# Fitting a minibinder to a charged helical face

This site poses a problem of mixed chemistry: aromatic and aliphatic side chains lie among arginines and aspartates on a helical surface, so a binder has to cover greasy patches without leaving nearby charges stranded. The target is a DUF1311 domain-containing protein from Sphingomonadaceae, and its partner is an 83-residue minibinder.

Target sequence: MIVLIIAAATAAANPVCDDRGGDLPSAECWSRAFRSADVELNAVWPKVRAAARDADKYFKPTPRRDKPSAENDLLKAQRTWLAWRDAECAARSDWAQGGSLQNVIVSQCAHDLTRARIDQLQQLFKDFTEP

Starting binder: VPDEISEEELRELERAVRTGPSPETYPRLFAALERAIDAGDSRSARRLIRALRALAKRSPNFVSKSTIDFLEDDVDERERRRQ

Backbone model:
């Protein structure tokens, strides 16, 4: 049980990157993977933001909301998610602080969370644009 | 809750980055930045973004360049729309 938590951080044979060659090549590979996911996130984001803005044209006021703002809600969610991603990856890597493995864990964490967010945003885009 | 960020708070946050950031430094900067954005205070928002970039340089595990780039793009977009 306890060893599984540590081994999960080190034993992930992810097809994106592997750990052959040690921590420095692995961290470099995961850093590149994260940067690629970040590029895709930034390509998806304007489309989802625009869809939310378009939806705002048709929402009606309710007793709890005088002016609907799907775009503002989405912006707040994305800002909060970014801060959460950074804090979460710091927290996941803290057991390895001071060692080269910490950079592997941070980069892989950032990649994995960003891929998940891209999927969430793509689904939200479909929700706004495909009734 | 105050809508604006005081010069005193801005200077305190900037100093915290320079003189030894702690685990609270990033959350405090982020909360202040959100307040500045919500208030439409682009000058304070850009100062806080610069402080975040300095924090990332000193302590890259606290905040990523990716996050700061997103926040700056949001400020840029909001400023364009207000003019």
């Amino acid at each position: 049980m306890i060893v599984l938590i540590i081994a999960a951080a080190t034993a992930a044979a992810n097809p994106v990157c592997d750990d052959r060659g040690g921590d420095l090549p692995s961290a470099e590979c995961w850093s590149r993977a994260f940067r690629s996911a970040d590029v895709e996130l930034n390509a998806v984001w304007p489309k989802v933001r625009a869809a939310a803005r378009d939806a705002d044209k048709y929402f009606k006021p309710t007793p709890r909301r005088d002016k609907p703002s799907a775009e503002n809600d989405l912006l707040k969610a994305q800002r909060t998610w970014l801060a959460w991603r950074d804090a979460e990856c710091a927290a996941r890597s803290d057991w390895a602080q001071g060692g080269s493995l910490q950079n592997v864990i941070v980069s892989q964490c950032a990649h994995d969370l960003t891929r998940a967010r891209i999927d969430q945003l793509q689904q939200l885009f479909k929700d706004f644009t495909e009734p | 809750v105050p809508d604006e960020i005081s010069e005193e708070e801005l200077r305190e946050l900037e100093r915290a980055v320079r003189t030894g950031p702690s685990p609270e430094t990033y959350p405090r900067l982020f909360a202040a930045l959100e307040r500045a954005i919500d208030a439409g205070d682009s000058r304070s928002a850009r100062r806080l973004i610069r402080a975040l970039r300095a924090l990332a340089k000193r302590s890259p595990n606290f905040v990523s360049k990716s996050t700061i780039d997103f926040l700056e793009d949001d400020v840029d977009e909001r400023e364009r729309r207000r003019q």

All structures and effects on binding here are computed, not measured.

At the start, binder helix 4 lays Phe70 against the target's Trp45, Gln78 and Leu82. The binder's Ser64, Ser66 and Thr67 hydrogen-bond into a cluster formed by the target's Asp38, Arg85 and Asp86, while helix 2 covers the target's Arg79 and Ala83. Each mutant is built on the running best, and its swaps carry forward only if it improves on that design.

## Helix 4 and the target's arginines

The first mutant combines Ser64Thr, in the loop before helix 4, with Leu71Arg and Glu77Tyr on the helix. It seems from the prediction to bind about as strongly as the starting design. Thr64 trades the target's Arg85 and Asp86 for its Phe34 and Asp38, and position 71 moves from target Arg79 to Leu82. Tyr77 gives up a salt bridge to target Arg53, instead hydrogen-bonding to the target's Ser69 and resting on its Glu71, Asn72 and Leu75. The whole binder shifts, and gains and losses apparently cancel.

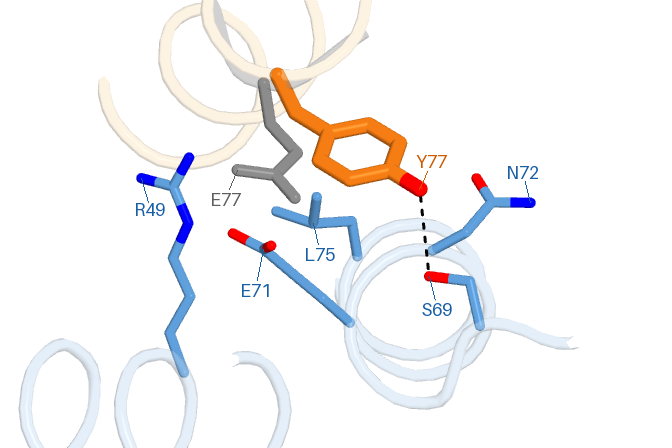
Glu77Tyr near target Arg49, Ser69, Glu71, Asn72 and Leu75, with the old binder laid onto the new pose (old side chain gray, new orange, target residues blue). Only one of the repeated predictions is pictured each time, with dashes for its possible hydrogen bonds; some don't hold up in repeat predictions, and the text doesn't count them.

Next comes Asp38Phe, on binder helix 2, which weakens predicted affinity. The aspartate forms a salt bridge with target Arg79, whereas the mutant cannot be placed reliably. Losing that charge pair is the likely cause.

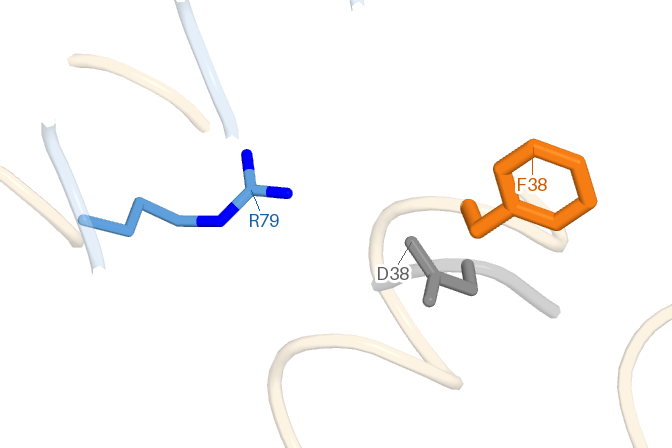
The binder's Asp38Phe beside target Arg79.

Modeling suggests that with Asp74Gln, on helix 4, the binder retains its affinity. Salt bridges to target Arg49 and Arg79 give way to a hydrogen bond and packing against Arg79, while binder Glu77 picks up Arg49. A neutral polar group appears adequate here.

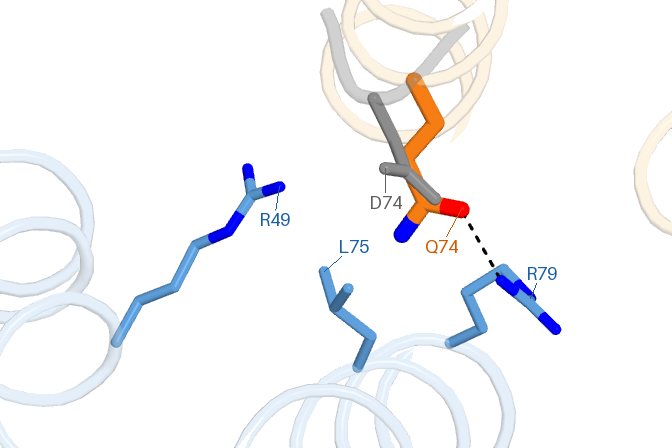
Asp74Gln with target Arg49, Leu75 and Arg79.

The complex carrying Arg81Ile, near the end of helix 4, is predicted to be less tight than the running best. Arg81 sits near the like charges of target Arg49 and Arg53, but also pairs with target Glu71. Isoleucine yields no trustworthy arrangement, perhaps because a greasy side chain suits this charged edge poorly.

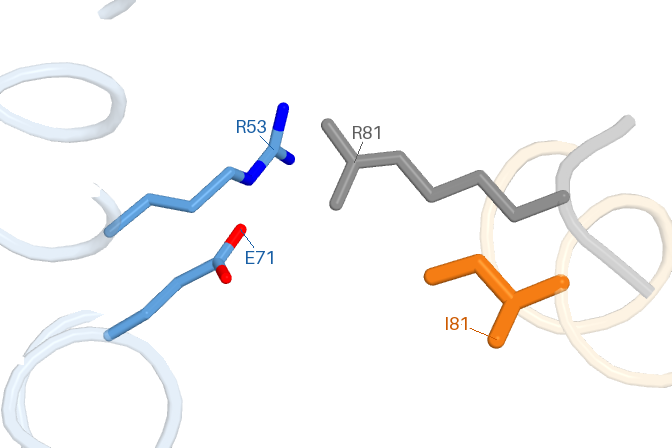
Arg81Ile with target Arg53 and Glu71.

## The loop and the middle of helix 4

The loop mutant Asn61His seems, as modeled, to bind more strongly, and it becomes the running best. Asparagine only grazes the target's Asp86, Ala90, Gln102 and Val106. Histidine rests against target Gln102 and hydrogen-bonds to Asn103, so its larger polar ring plausibly closes a gap.

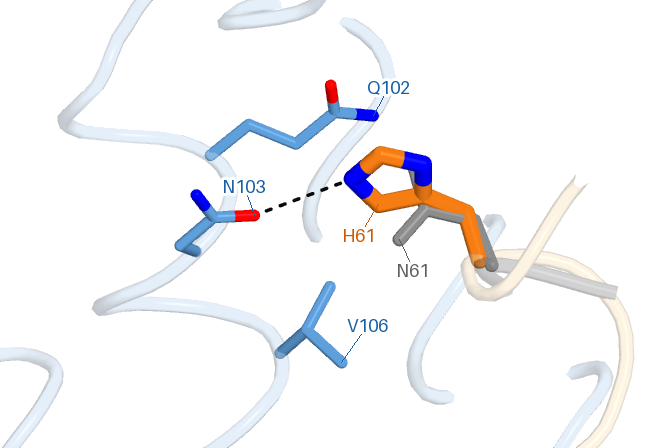
Asn61His with target Gln102, Asn103 and Val106.

Thr67Ser, Glu77Lys and Arg81Lys together, all on helix 4, sharply weaken predicted affinity. In the running best, Thr67 touches target Leu82 and hydrogen-bonds to Arg85 and Asp86, binder Glu77 brushes target Arg49, and binder Arg81 pairs with target Glu71. The mutant has no dependable placement. The missing methyl or the charge reversal near the target's arginines could be responsible, but the swaps cannot be separated.

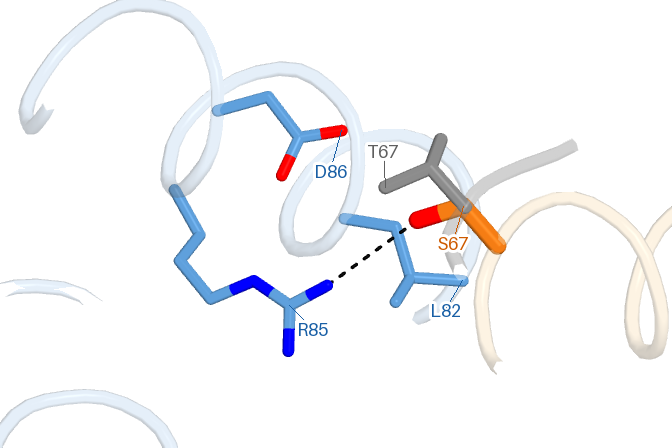
Thr67Ser with target Leu82, Arg85 and Asp86.

Modeling suggests that Phe70Leu, midway along helix 4, costs the binder much of its affinity. The ring nestles among the target's Trp45, Gln78, Arg79 and Leu82, and with leucine the docking becomes uncertain. Hydrophobicity alone appears insufficient, and the patch probably needs a broad, flat ring.

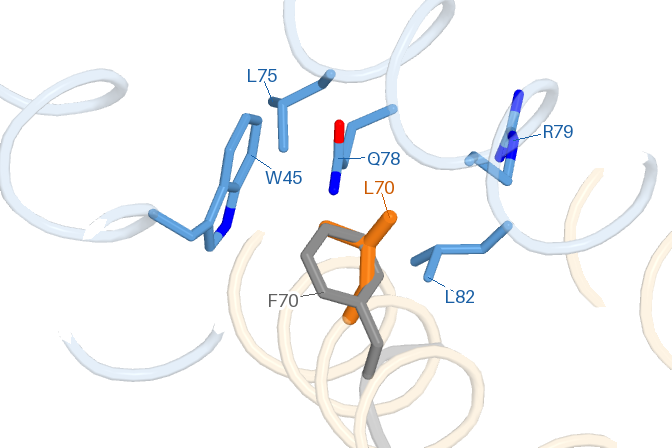
Phe70Leu with target Trp45, Leu75, Gln78, Arg79 and Leu82.

## Where helices 2 and 4 meet the target

With Tyr26Phe on helix 2 and Asp74Glu on helix 4, the complex is predicted to be tighter, and both swaps are kept. Phe26 covers target Ala83 as tyrosine does, minus the hydroxyl. The longer Glu74 lies against target Leu75 in place of the bridge to Arg79, although that bridge returns in later models. Neither swap can take the credit alone.

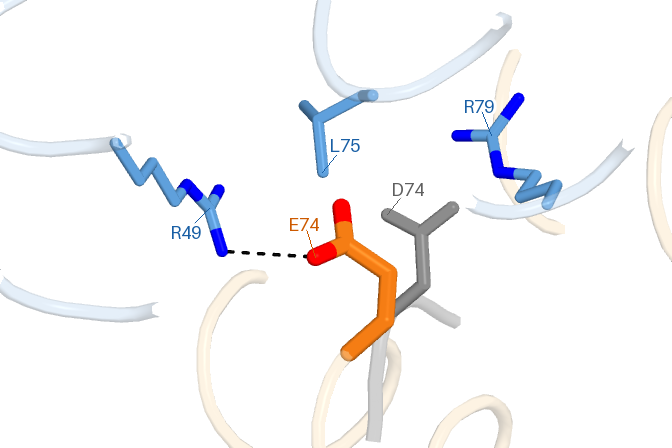
Asp74Glu with target Arg49, Leu75 and Arg79.

The Phe26Lys mutant seems, by computation, to bind far less strongly than the running best. The ring over target Ala83 is gone, and no convincing complex emerges. An alanine methyl presumably suits either aromatic ring better than a flexible, charged chain.

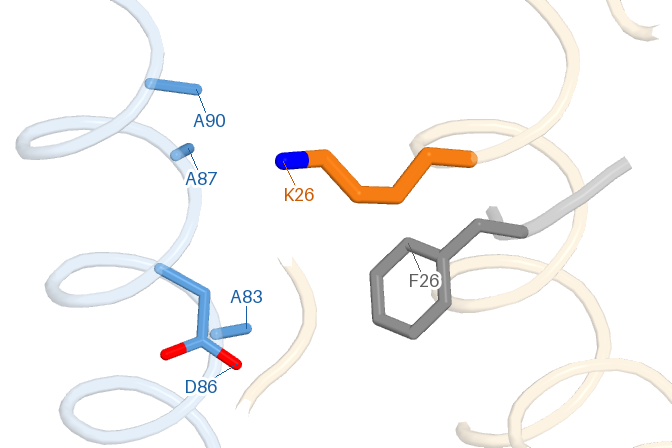
Phe26Lys with target Ala83, Asp86, Ala87 and Ala90.

Back on helix 4, Thr67Ile greatly weakens predicted affinity. Isoleucine keeps threonine's branching but lacks the hydroxyl that engages target Arg85 and Asp86, and the binder's position becomes unclear. Covering those charges without a polar partner is probably costly.

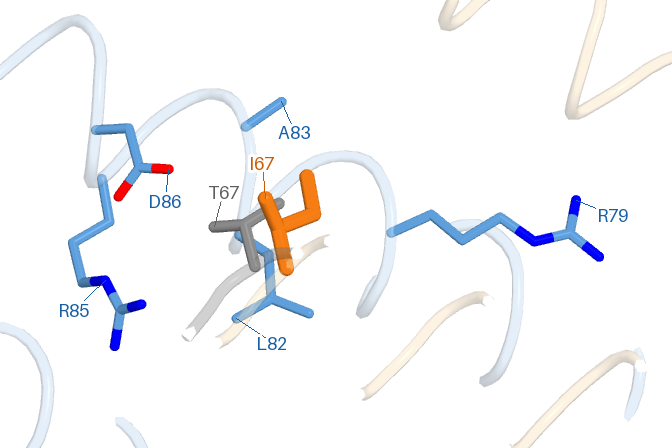
Thr67Ile with target Arg79, Leu82, Ala83, Arg85 and Asp86.

Modeling of Ser66Asp with Phe70Tyr, both on helix 4, suggests a large loss of affinity. Beforehand, Ser66 hydrogen-bonds to target Asp38 and Arg85, and Phe70 sits on target Trp45, Gln78 and Leu82; afterward, no contacts can be trusted. The new carboxylate may repel target Asp38, or the tyrosine hydroxyl may fit badly, or both.

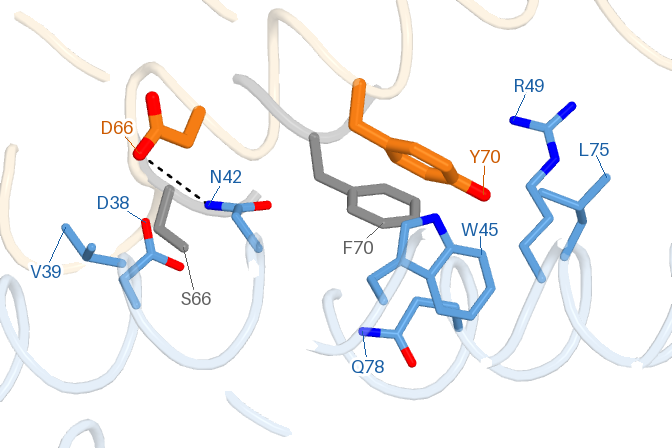
Ser66Asp and Phe70Tyr with target Asp38, Val39, Asn42, Trp45, Arg49, Leu75 and Gln78.

The complex with Glu34Tyr, on binder helix 2, is expected to be much less tight. Tyrosine still leans on target Arg79 but cannot form glutamate's salt bridge. Binder Phe26 also leaves target Ala83, and Phe30 leaves Arg79, suggesting that the charge pair helps seat the helix.

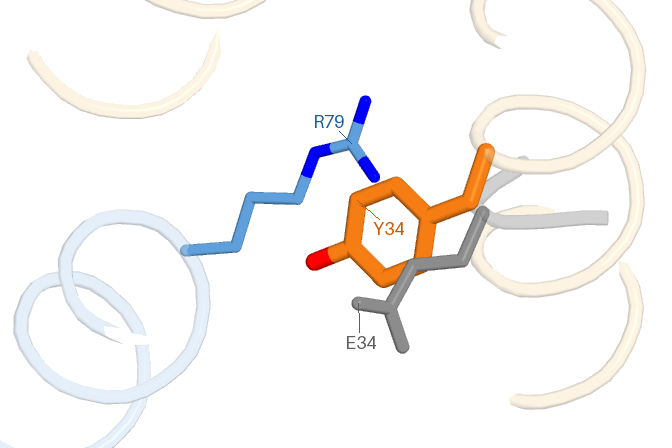
Glu34Tyr beside target Arg79.

## The loop and helix 3

Phe62Val, in the loop, seems in the model to bind more strongly and is carried forward. Phenylalanine has no consistent target contact, and valine only skims target Asp86, so the contacts do not explain the gain.

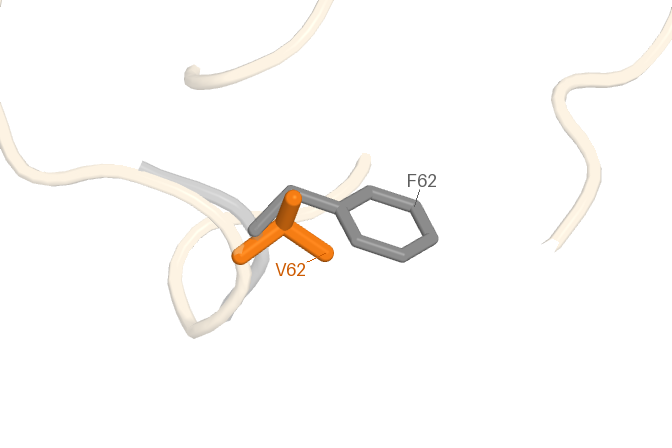
Phe62Val, with no target residue near enough to draw.

Ala56Arg, on helix 3, improves predicted affinity and joins the running best. Neither side chain engages the target steadily, which leaves the cause open.

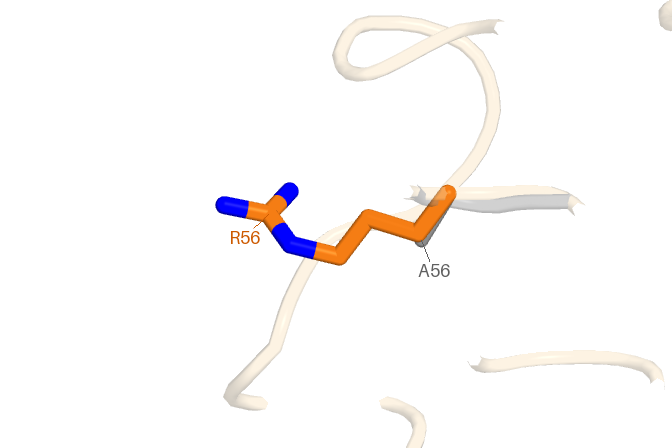
Ala56Arg, with no target residue within drawing range.

## Helix 2 and the start of helix 4

Modeling suggests that upon Phe30Met, on helix 2, the binder loses affinity. The ring lies across target Arg79 and Ala83, which methionine hardly reaches, and binder Glu34 also loses its packing against that arginine. A rigid aromatic face probably fills this space better.

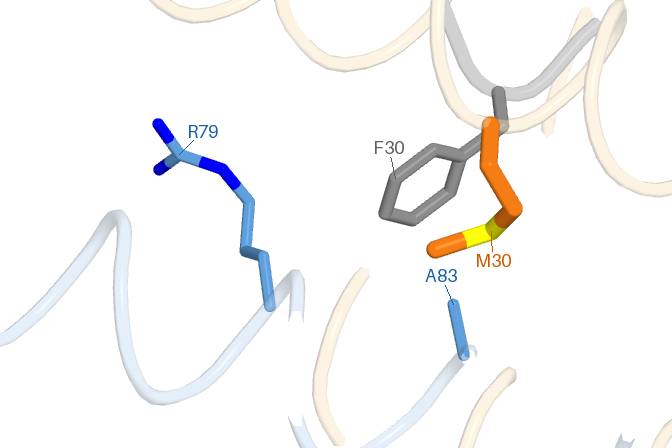
Phe30Met with target Arg79 and Ala83.

The Thr67Met complex is predicted to be far less tight than the running best. Methionine fits against the target's Leu82, Ala83 and Asp86, but the hydrogen bonds to Arg85 and Asp86 vanish, and binder Glu74 switches from target Arg79 to Arg49. As with isoleucine, nonpolar bulk appears to be no substitute for the hydroxyl.

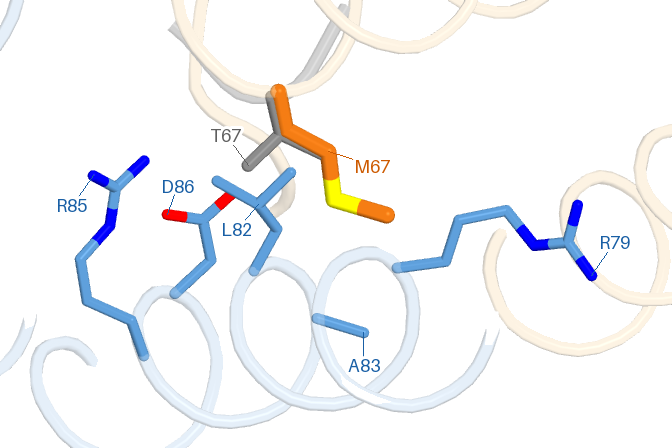
Thr67Met with target Arg79, Leu82, Ala83, Arg85 and Asp86.

A mutant combining Glu4Pro, in the N-terminal loop, with Ser66Gln and Asp73Asn on helix 4 seems from the prediction to bind more strongly, and all three swaps stay. Gln66 lies against target Phe34 and Asp38, giving up serine's hydrogen bonds to Asp38 and Arg85. Binder positions 4 and 73 make no lasting target contact before or after, but the gain cannot be assigned to Gln66 alone.

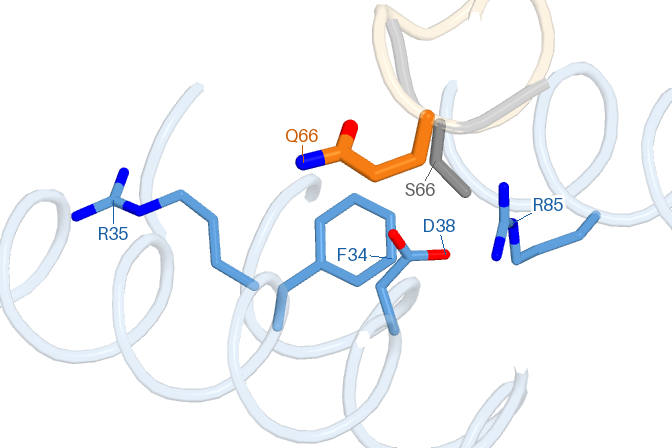
Ser66Gln with target Phe34, Arg35, Asp38 and Arg85.

## The whole interface

That mutant is the overall best and is predicted to bind far more strongly than the start. It carries Glu4Pro, Tyr26Phe, Ala56Arg, Asn61His, Phe62Val, Ser66Gln, Asp73Asn and Asp74Glu.

Final binder: VPDPISEEELRELERAVRTGPSPETFPRLFAALERAIDAGDSRSARRLIRALRALRKRSPHVVSKQTIDFLENEVDERERRRQ

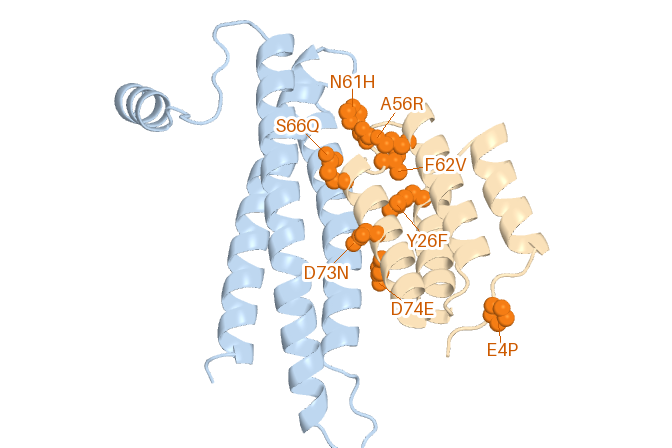
The final complex, with the target pale blue, the binder pale orange and side chains that differ from the start as orange spheres.

The predictions favor aromatic rings on the target's nonpolar patches: Phe70 on its Trp45, Gln78 and Leu82, and Phe26 and Phe30 around its Ala83. They also favor polar partners for the neighboring charges, with the hydroxyl of binder Thr67, alongside Ser64, meeting target Arg85 and Asp86, and acids at binder positions 34 and 38 meeting target Arg79. Histidine at 61 extends the interface toward target Gln102. Binder position 74 accepts an acid or glutamine, and 66 accepts serine or glutamine.

They disfavor nonpolar replacements for the binder's Thr67 or Arg81, aromatics in place of its helix 2 acids, and trading its interface rings for leucine, methionine or lysine.